The target is a YcgN family cysteine cluster protein from Moraxella: MISDEMRPRFWENYCLDELTDAEWEALCDGCGACCLVKFLDDDDAKYTEYTDVACQLLNTKTGHCQNYAERQRFVPDCIRLTAQMMPQMLWLPRHCAYKRLYLGQGLPAWHRLLKGTQNHGAGFAKVSVAGRCVSELGMSDADIERRVVKWVKP

The starting design is a 92-residue minibinder: QAADAKYSIEFYKKNGKERRIYFDSAADAEKALGELFKDAPPKLRKNVSMIIKKAAKNGDEFSEQQLEQLGNIAEEYEYHGYDEEDDAYYAQ

The two are predicted to dock like this:
Amino acid sequence: MISDEMRPRFWENYCLDELTDAEWEALCDGCGACCLVKFLDDDDAKYTEYTDVACQLLNTKTGHCQNYAERQRFVPDCIRLTAQMMPQMLWLPRHCAYKRLYLGQGLPAWHRLLKGTQNHGAGFAKVSVAGRCVSELGMSDADIERRVVKWVKP
Amino acid sequence: QAADAKYSIEFYKKNGKERRIYFDSAADAEKALGELFKDAPPKLRKNVSMIIKKAAKNGDEFSEQQLEQLGNIAEEYEYHGYDEEDDAYYAQ
């Protein structure tokens, strides 16, 4: 039973490397922001610039990966996030549960784990990419560089 | 706090200066990091305490991953600032 792997308030009671796979996957809010094309800063992840251009596998209407189970077959460089990778992933969006918990900051108040069955409210609407992004397919590097946005921050 | 300390964490402060905190045990870490984070939000203090308690239960041994995480928490808090207003913006 999947729920026997979901301990009460696991996000505040266990270190990230102690989470079950089910607990780990439940941290994702489904915002899609980490799947946006971004420009990393060599010295400080806080200066990462996000675009509204999305990975080709992202459904731009829902913000969800269209072929999640097989995504690396279509996008070989796609990275599956792990707890061990977190020191290298500080460029993640500021609202991302993985980054926030790694840094001791708690879940955003709109997170589904705090609110029940779905992310909700004006806060989530401000960070979700659903209906707010375009696919990278067919875009030049110059086109992408012109699409830096300010509504996703590291 | 010198070359003889068993463990250290390193981070940059907002003024650009690097700071290092040295400790030999979970008890030392609790004191030093407790002082560093004394004015931090309760959730951050709890998270730091959980990391230290895990090391205490592991024979008073900190892993490199734990030390790296503590350093990143300290740097986020001291160098970048814990921005409650920005956090409230994303919390709405």

The binder's helix 2 lies against target residues E12 to E18 and G104. Helix 3 covers the target's P87, L90, Y102 and L103, while helix 4 and the tail reach its R94, R100, W110 and K126. All structures and effects on binding here are computed, so treat them as plausible guesses rather than measurements.

Each mutant carries swaps in the binder and is compared with the incumbent, the best design so far.

## Mutant 1: D86E

As a result of D86E, predicted affinity rises. In helix 4, aspartate forms a salt bridge with the target's R94. Glutamate, one methylene longer, keeps it and also reaches target K153, which probably explains the gain. The binder's A91 also picks up contacts with target P108 and A109, though its Y90 leaves target V127. This mutant becomes the incumbent.

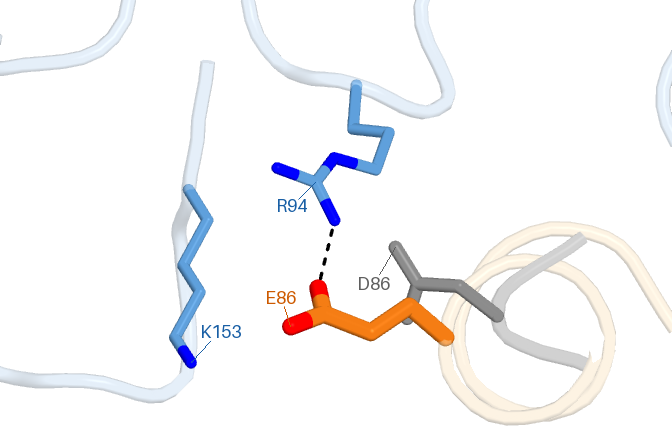
D86E with target R94 and K153, showing the old side chain in gray, the new in orange and target residues in blue. Only one of the repeated predictions is pictured each time, with dashes for its possible hydrogen bonds; the description keeps to bonds found in a majority of the models.

## Mutant 2: Q69M

Q69M is a large predicted loss for binding. Glutamine in helix 3 rests against target Y102 and hydrogen-bonds to its backbone. Methionine preserves the packing but lacks the amide, suggesting that the hydrogen bond is what matters. Q69 stays.

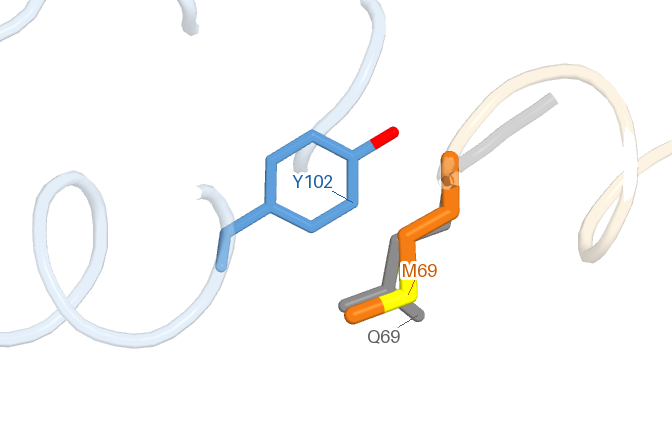
Q69M with target Y102.

## Mutant 3: K54R

So here's the deal with K54R: it is expected to bind about the same. Both lysine and arginine at this helix 2 position pair with the target's acidic D17 and E18. Arginine adds contact with target C15, to no evident benefit, and is not kept.

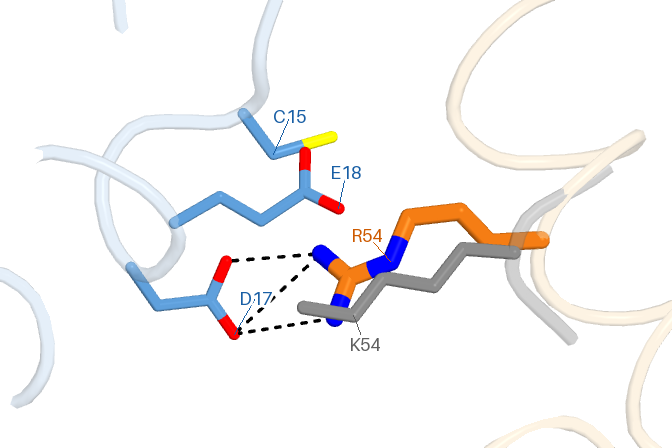
K54R with target C15, D17 and E18.

## Mutant 4: K46M

With K46M applied, predicted binding is maintained. This helix 2 lysine hydrogen-bonds to target N13 and the backbone of E12, whereas methionine makes no lasting contact. Those bonds seem dispensable, so a hydrogen bond's presence alone says little about its worth. The incumbent stands.

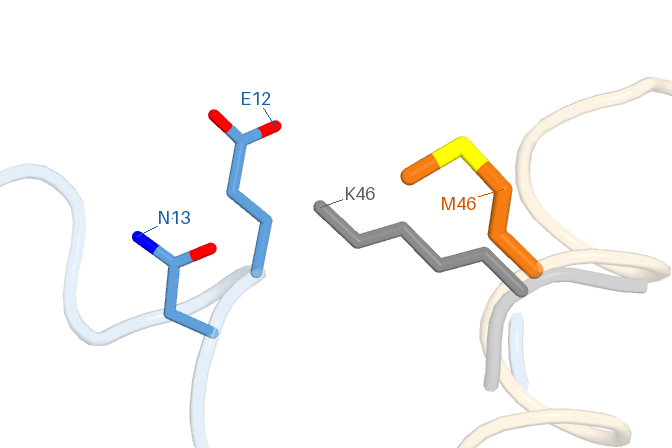
K46M with target E12 and N13.

## Mutant 5: Q69L, N72W, H80K, Y90D

With these four swaps, the binder is predicted to rank far below the incumbent. It has no reliable placement, so we can only read the old contacts. Q69 and N72 both hydrogen-bond to target Y102, loop residue H80 touches the target's K46, and Y90 lies against target R94 and K153. Losing the Q69 amide could suffice, but no swap is isolated.

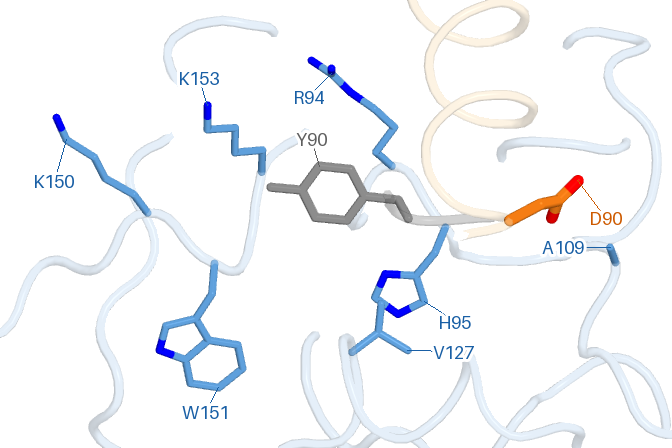
Y90D laid onto the earlier pose, with target residues including R94, K150 and K153.

## Mutant 6: Q69A

Following Q69A, the design is expected to bind far less tightly. Alanine can neither hydrogen-bond through its side chain nor offer target Y102 much surface. Methionine still gave a defined complex, but alanine does not, suggesting that glutamine's packing also helps position the binder.

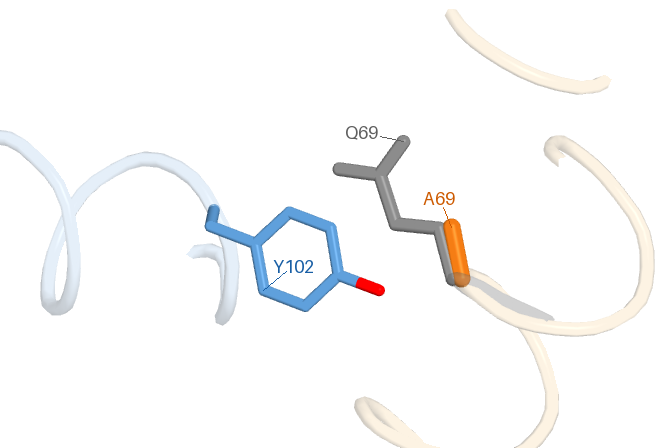
Q69A laid onto the earlier pose, with target Y102.

## Mutant 7: K43N, Q69D, A88Q, A91I

These swaps bring a steep drop in predicted affinity, and the binder's position becomes uncertain. K43 and A88 only graze the target in the incumbent. Aspartate at 69 lacks glutamine's hydrogen-bond donor, and isoleucine may crowd the spot where A91 meets target P108. Either could contribute.

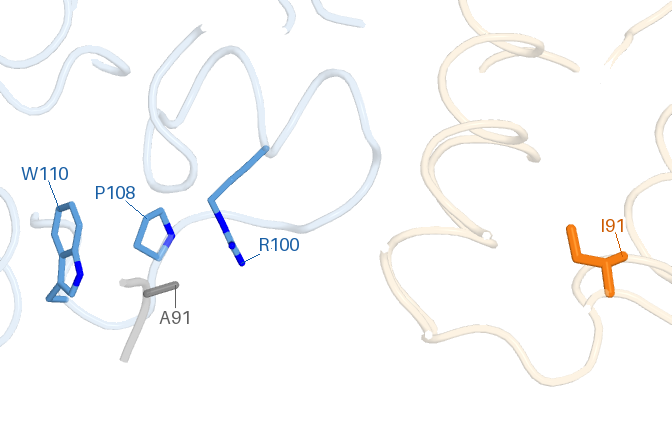
A91I laid onto the earlier pose, with target R100, P108 and W110.

## Mutant 8: K54R, N72D, E76Y, Y79G

This combination is a predicted gain for binding. In helix 3, Y76 keeps glutamate's contact with target L103 and adds a hydrogen bond to R94; tyrosine suits a spot with both greasy and polar neighbours. R54 and D72 preserve their predecessors' contacts, and loop position 79 makes no steady contact either way.

Elsewhere, the binder's D87 trades target R100 for R94 and Q105, and its N47 hydrogen-bonds to the backbone of target G104. K54R was neutral alone, so the other swaps probably matter, but we cannot separate them. All four join D86E in the new incumbent.

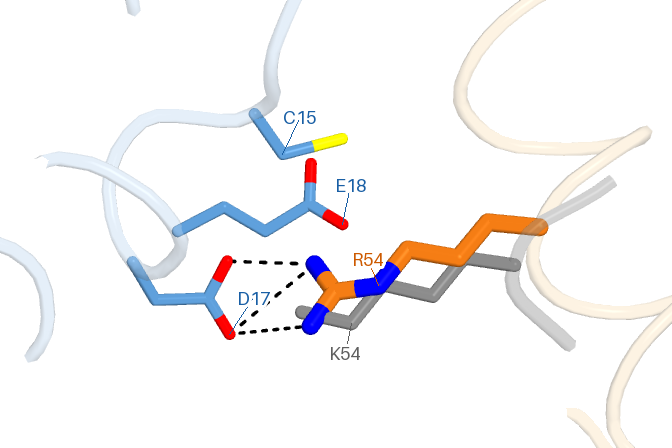
K54R with target C15, D17 and E18.

## Mutant 9: N47L, Q69K, E86L, A91L

This mutant is expected to bind much worse. No dependable complex emerges. The leucines at 47 and 86 cannot supply the hydrogen bond to target G104 or the salt bridge to K153, A91 gains bulk, and Q69 is replaced again. The blame may be shared.

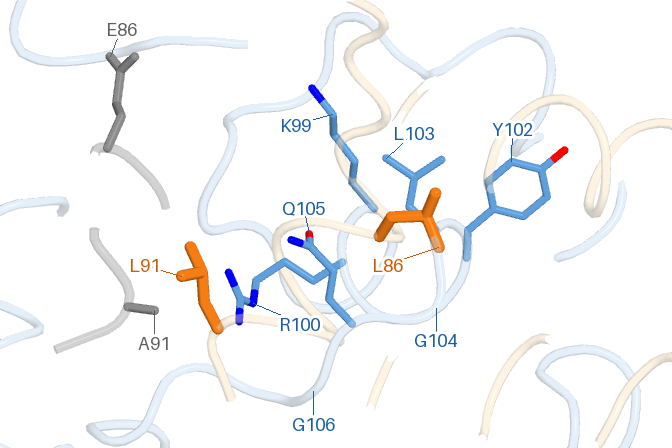
A91L and E86L laid onto the earlier pose, with target residues K99, R100 and Y102 through G106.

## Mutant 10: K46Y, N47R, Q69N, D87L

With these swaps applied, predicted binding is sharply reduced. The binder again finds no clear seat. Asparagine retains an amide at 69 but may be too short to reach the backbone of target Y102. That remains a guess, since D87L also removes the charge that pairs with target R94, and N47R alters the contact with target G104.

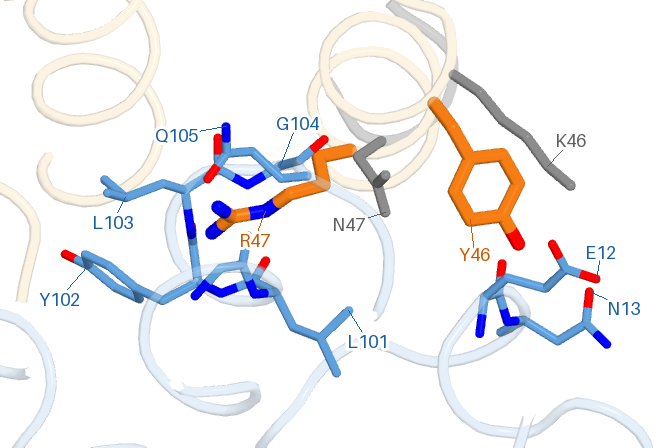
N47R and K46Y laid onto the earlier pose, with target E12, N13 and R100 through Q105.

## Mutant 11: I51A, D72E, E86P, A91P

This design is predicted to fall far below the incumbent. Its placement is unresolved even with Q69 intact. I51 only brushes target C15, and D72E keeps an acid beside target Y102, so suspicion falls on the prolines. Lacking a backbone NH, they could distort helix 4 and upset A91's backbone bond to target A109. E86P also removes the acid that pairs with target K153.

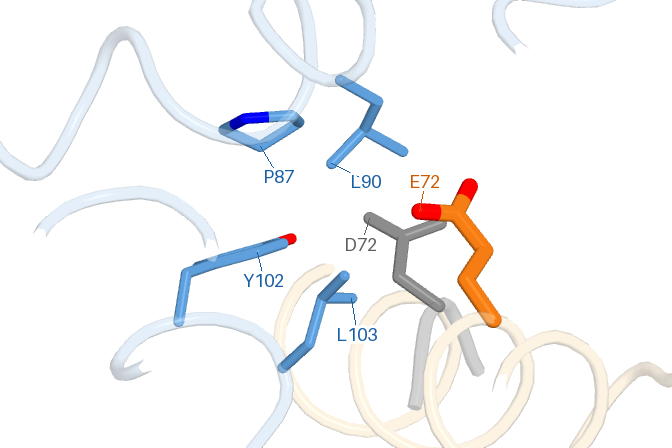
D72E laid onto the earlier pose, with target P87, L90, Y102 and L103.

## Mutant 12: K46L

Following K46L, the design should, by prediction, bind as tightly as the incumbent. Lysine now only skims target E12, and leucine holds no steady contact. As with methionine, little seems to depend on this side chain. The swap is not kept.

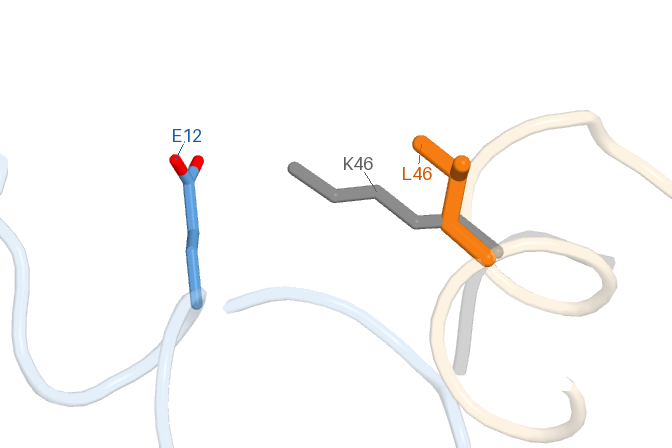
K46L with target E12.

## Mutant 13: L44V, Q69L, D72E, Q92G

As a result of these swaps, much predicted affinity is lost. L69 touches target Y102 without bonding to its backbone, echoing methionine. V44 contacts target Q105 but loses L44's backbone bond to G104. E72 still hydrogen-bonds to target Y102, and position 92 remains peripheral. The two missing bonds are plausible causes.

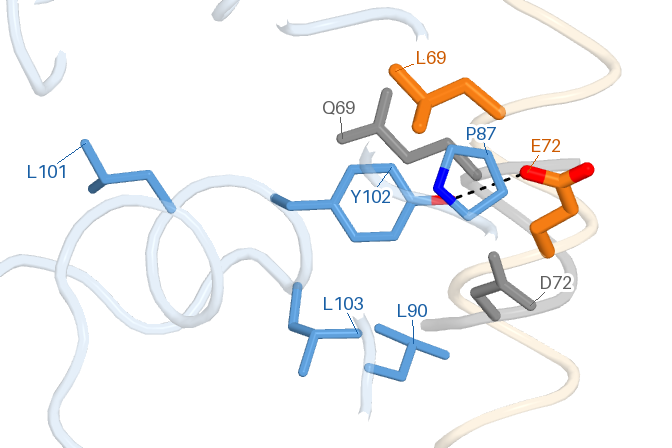
D72E and Q69L with target P87, L90, L101, Y102 and L103.

## Mutant 14: E68M, Q69E, H80Y, Y89V

This set is a heavy predicted loss for binding. Glutamate has nearly glutamine's shape and still lies against target Y102, but the backbone hydrogen bond disappears, presumably because a carboxylate cannot donate one. M68 and Y80 retain their contacts with target P87 and K46. V89 largely gives up tyrosine's hold on target K126, so Q69E may not act alone.

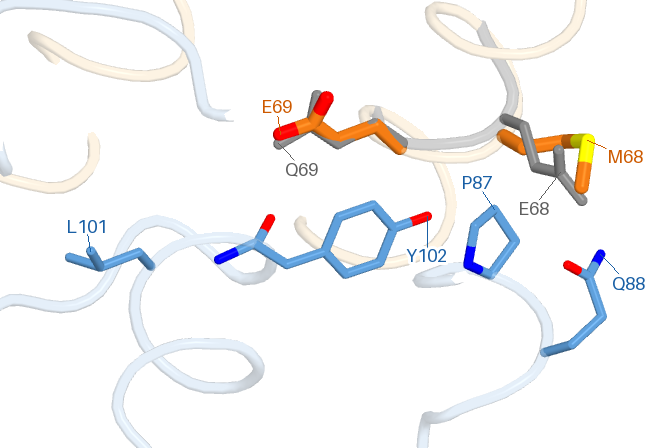
E68M and Q69E with target P87, Q88, L101 and Y102.

## Mutant 15: K46N, R54Q, Q65Y, E86D

This mutant is expected to bind about as well as the incumbent. N46 hydrogen-bonds to the backbone of target E12, and Q54 replaces the salt bridges to target D17 and E18 with hydrogen bonds. In helix 3, Y65 reaches well beyond glutamine's light touch on target Q84, contacting A83, P87 and Y102 too. D86 pairs with both target R94 and K153, so glutamate's length is not always needed for that. Gains and losses may cancel; the contacts do not settle it. The incumbent stays.

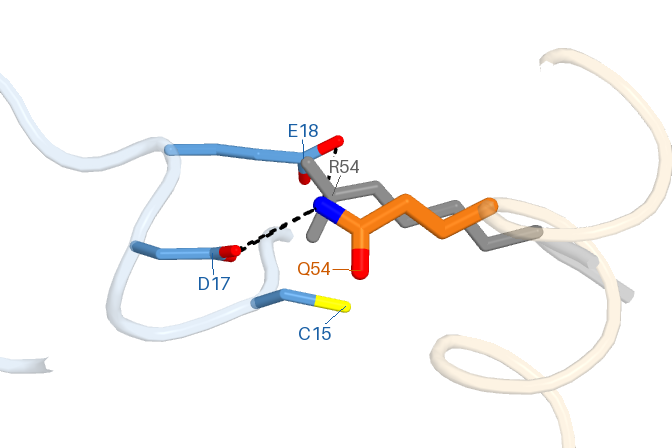
R54Q with target C15, D17 and E18.

## What the target wants

The best design is mutant 8, carrying K54R, N72D, E76Y, Y79G and D86E. Its modelled interface is confident, and its predicted binding is far better than the starting design's.

Its sequence is: QAADAKYSIEFYKKNGKERRIYFDSAADAEKALGELFKDAPPKLRKNVSMIIKRAAKNGDEFSEQQLEQLGDIAEYYEGHGYDEEEDAYYAQ

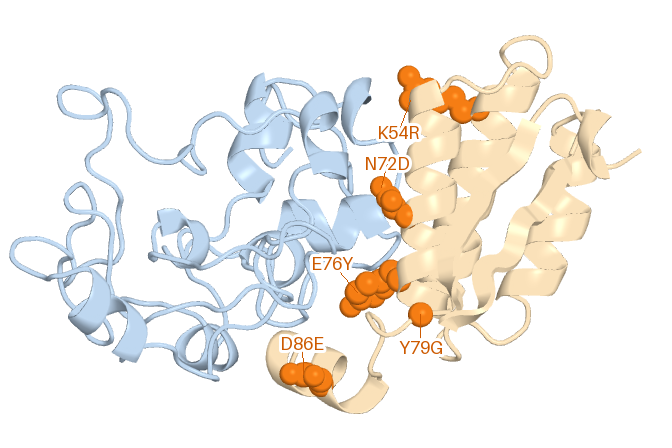
The final complex, with the target in pale blue, the binder in pale orange and side chains that differ from the start as orange spheres.

Above all, the predictions favor glutamine at binder position 69, lying against target Y102 and bonding to its backbone. Every mutant that replaces it fares far worse, including two that change nothing else. They also favor acids at 86 and 87 facing the target's basic R94 and K153, with glutamate at 86 the only gain isolated to one swap.

On evidence from combined swaps, the predictions favor a hydrogen-bonding side chain at 72 beside target Y102 and tyrosine at 76 between target L103 and R94. They support keeping L44 and N47 at target G104, along with Y89, Y90 and a small A91 at the end of helix 4.

Binder position 46 appears tolerant, and 54 accepts either lysine or arginine opposite target D17 and E18. The designs to avoid are those that replace Q69 and, less certainly, those that put proline in helix 4 or strip its acids.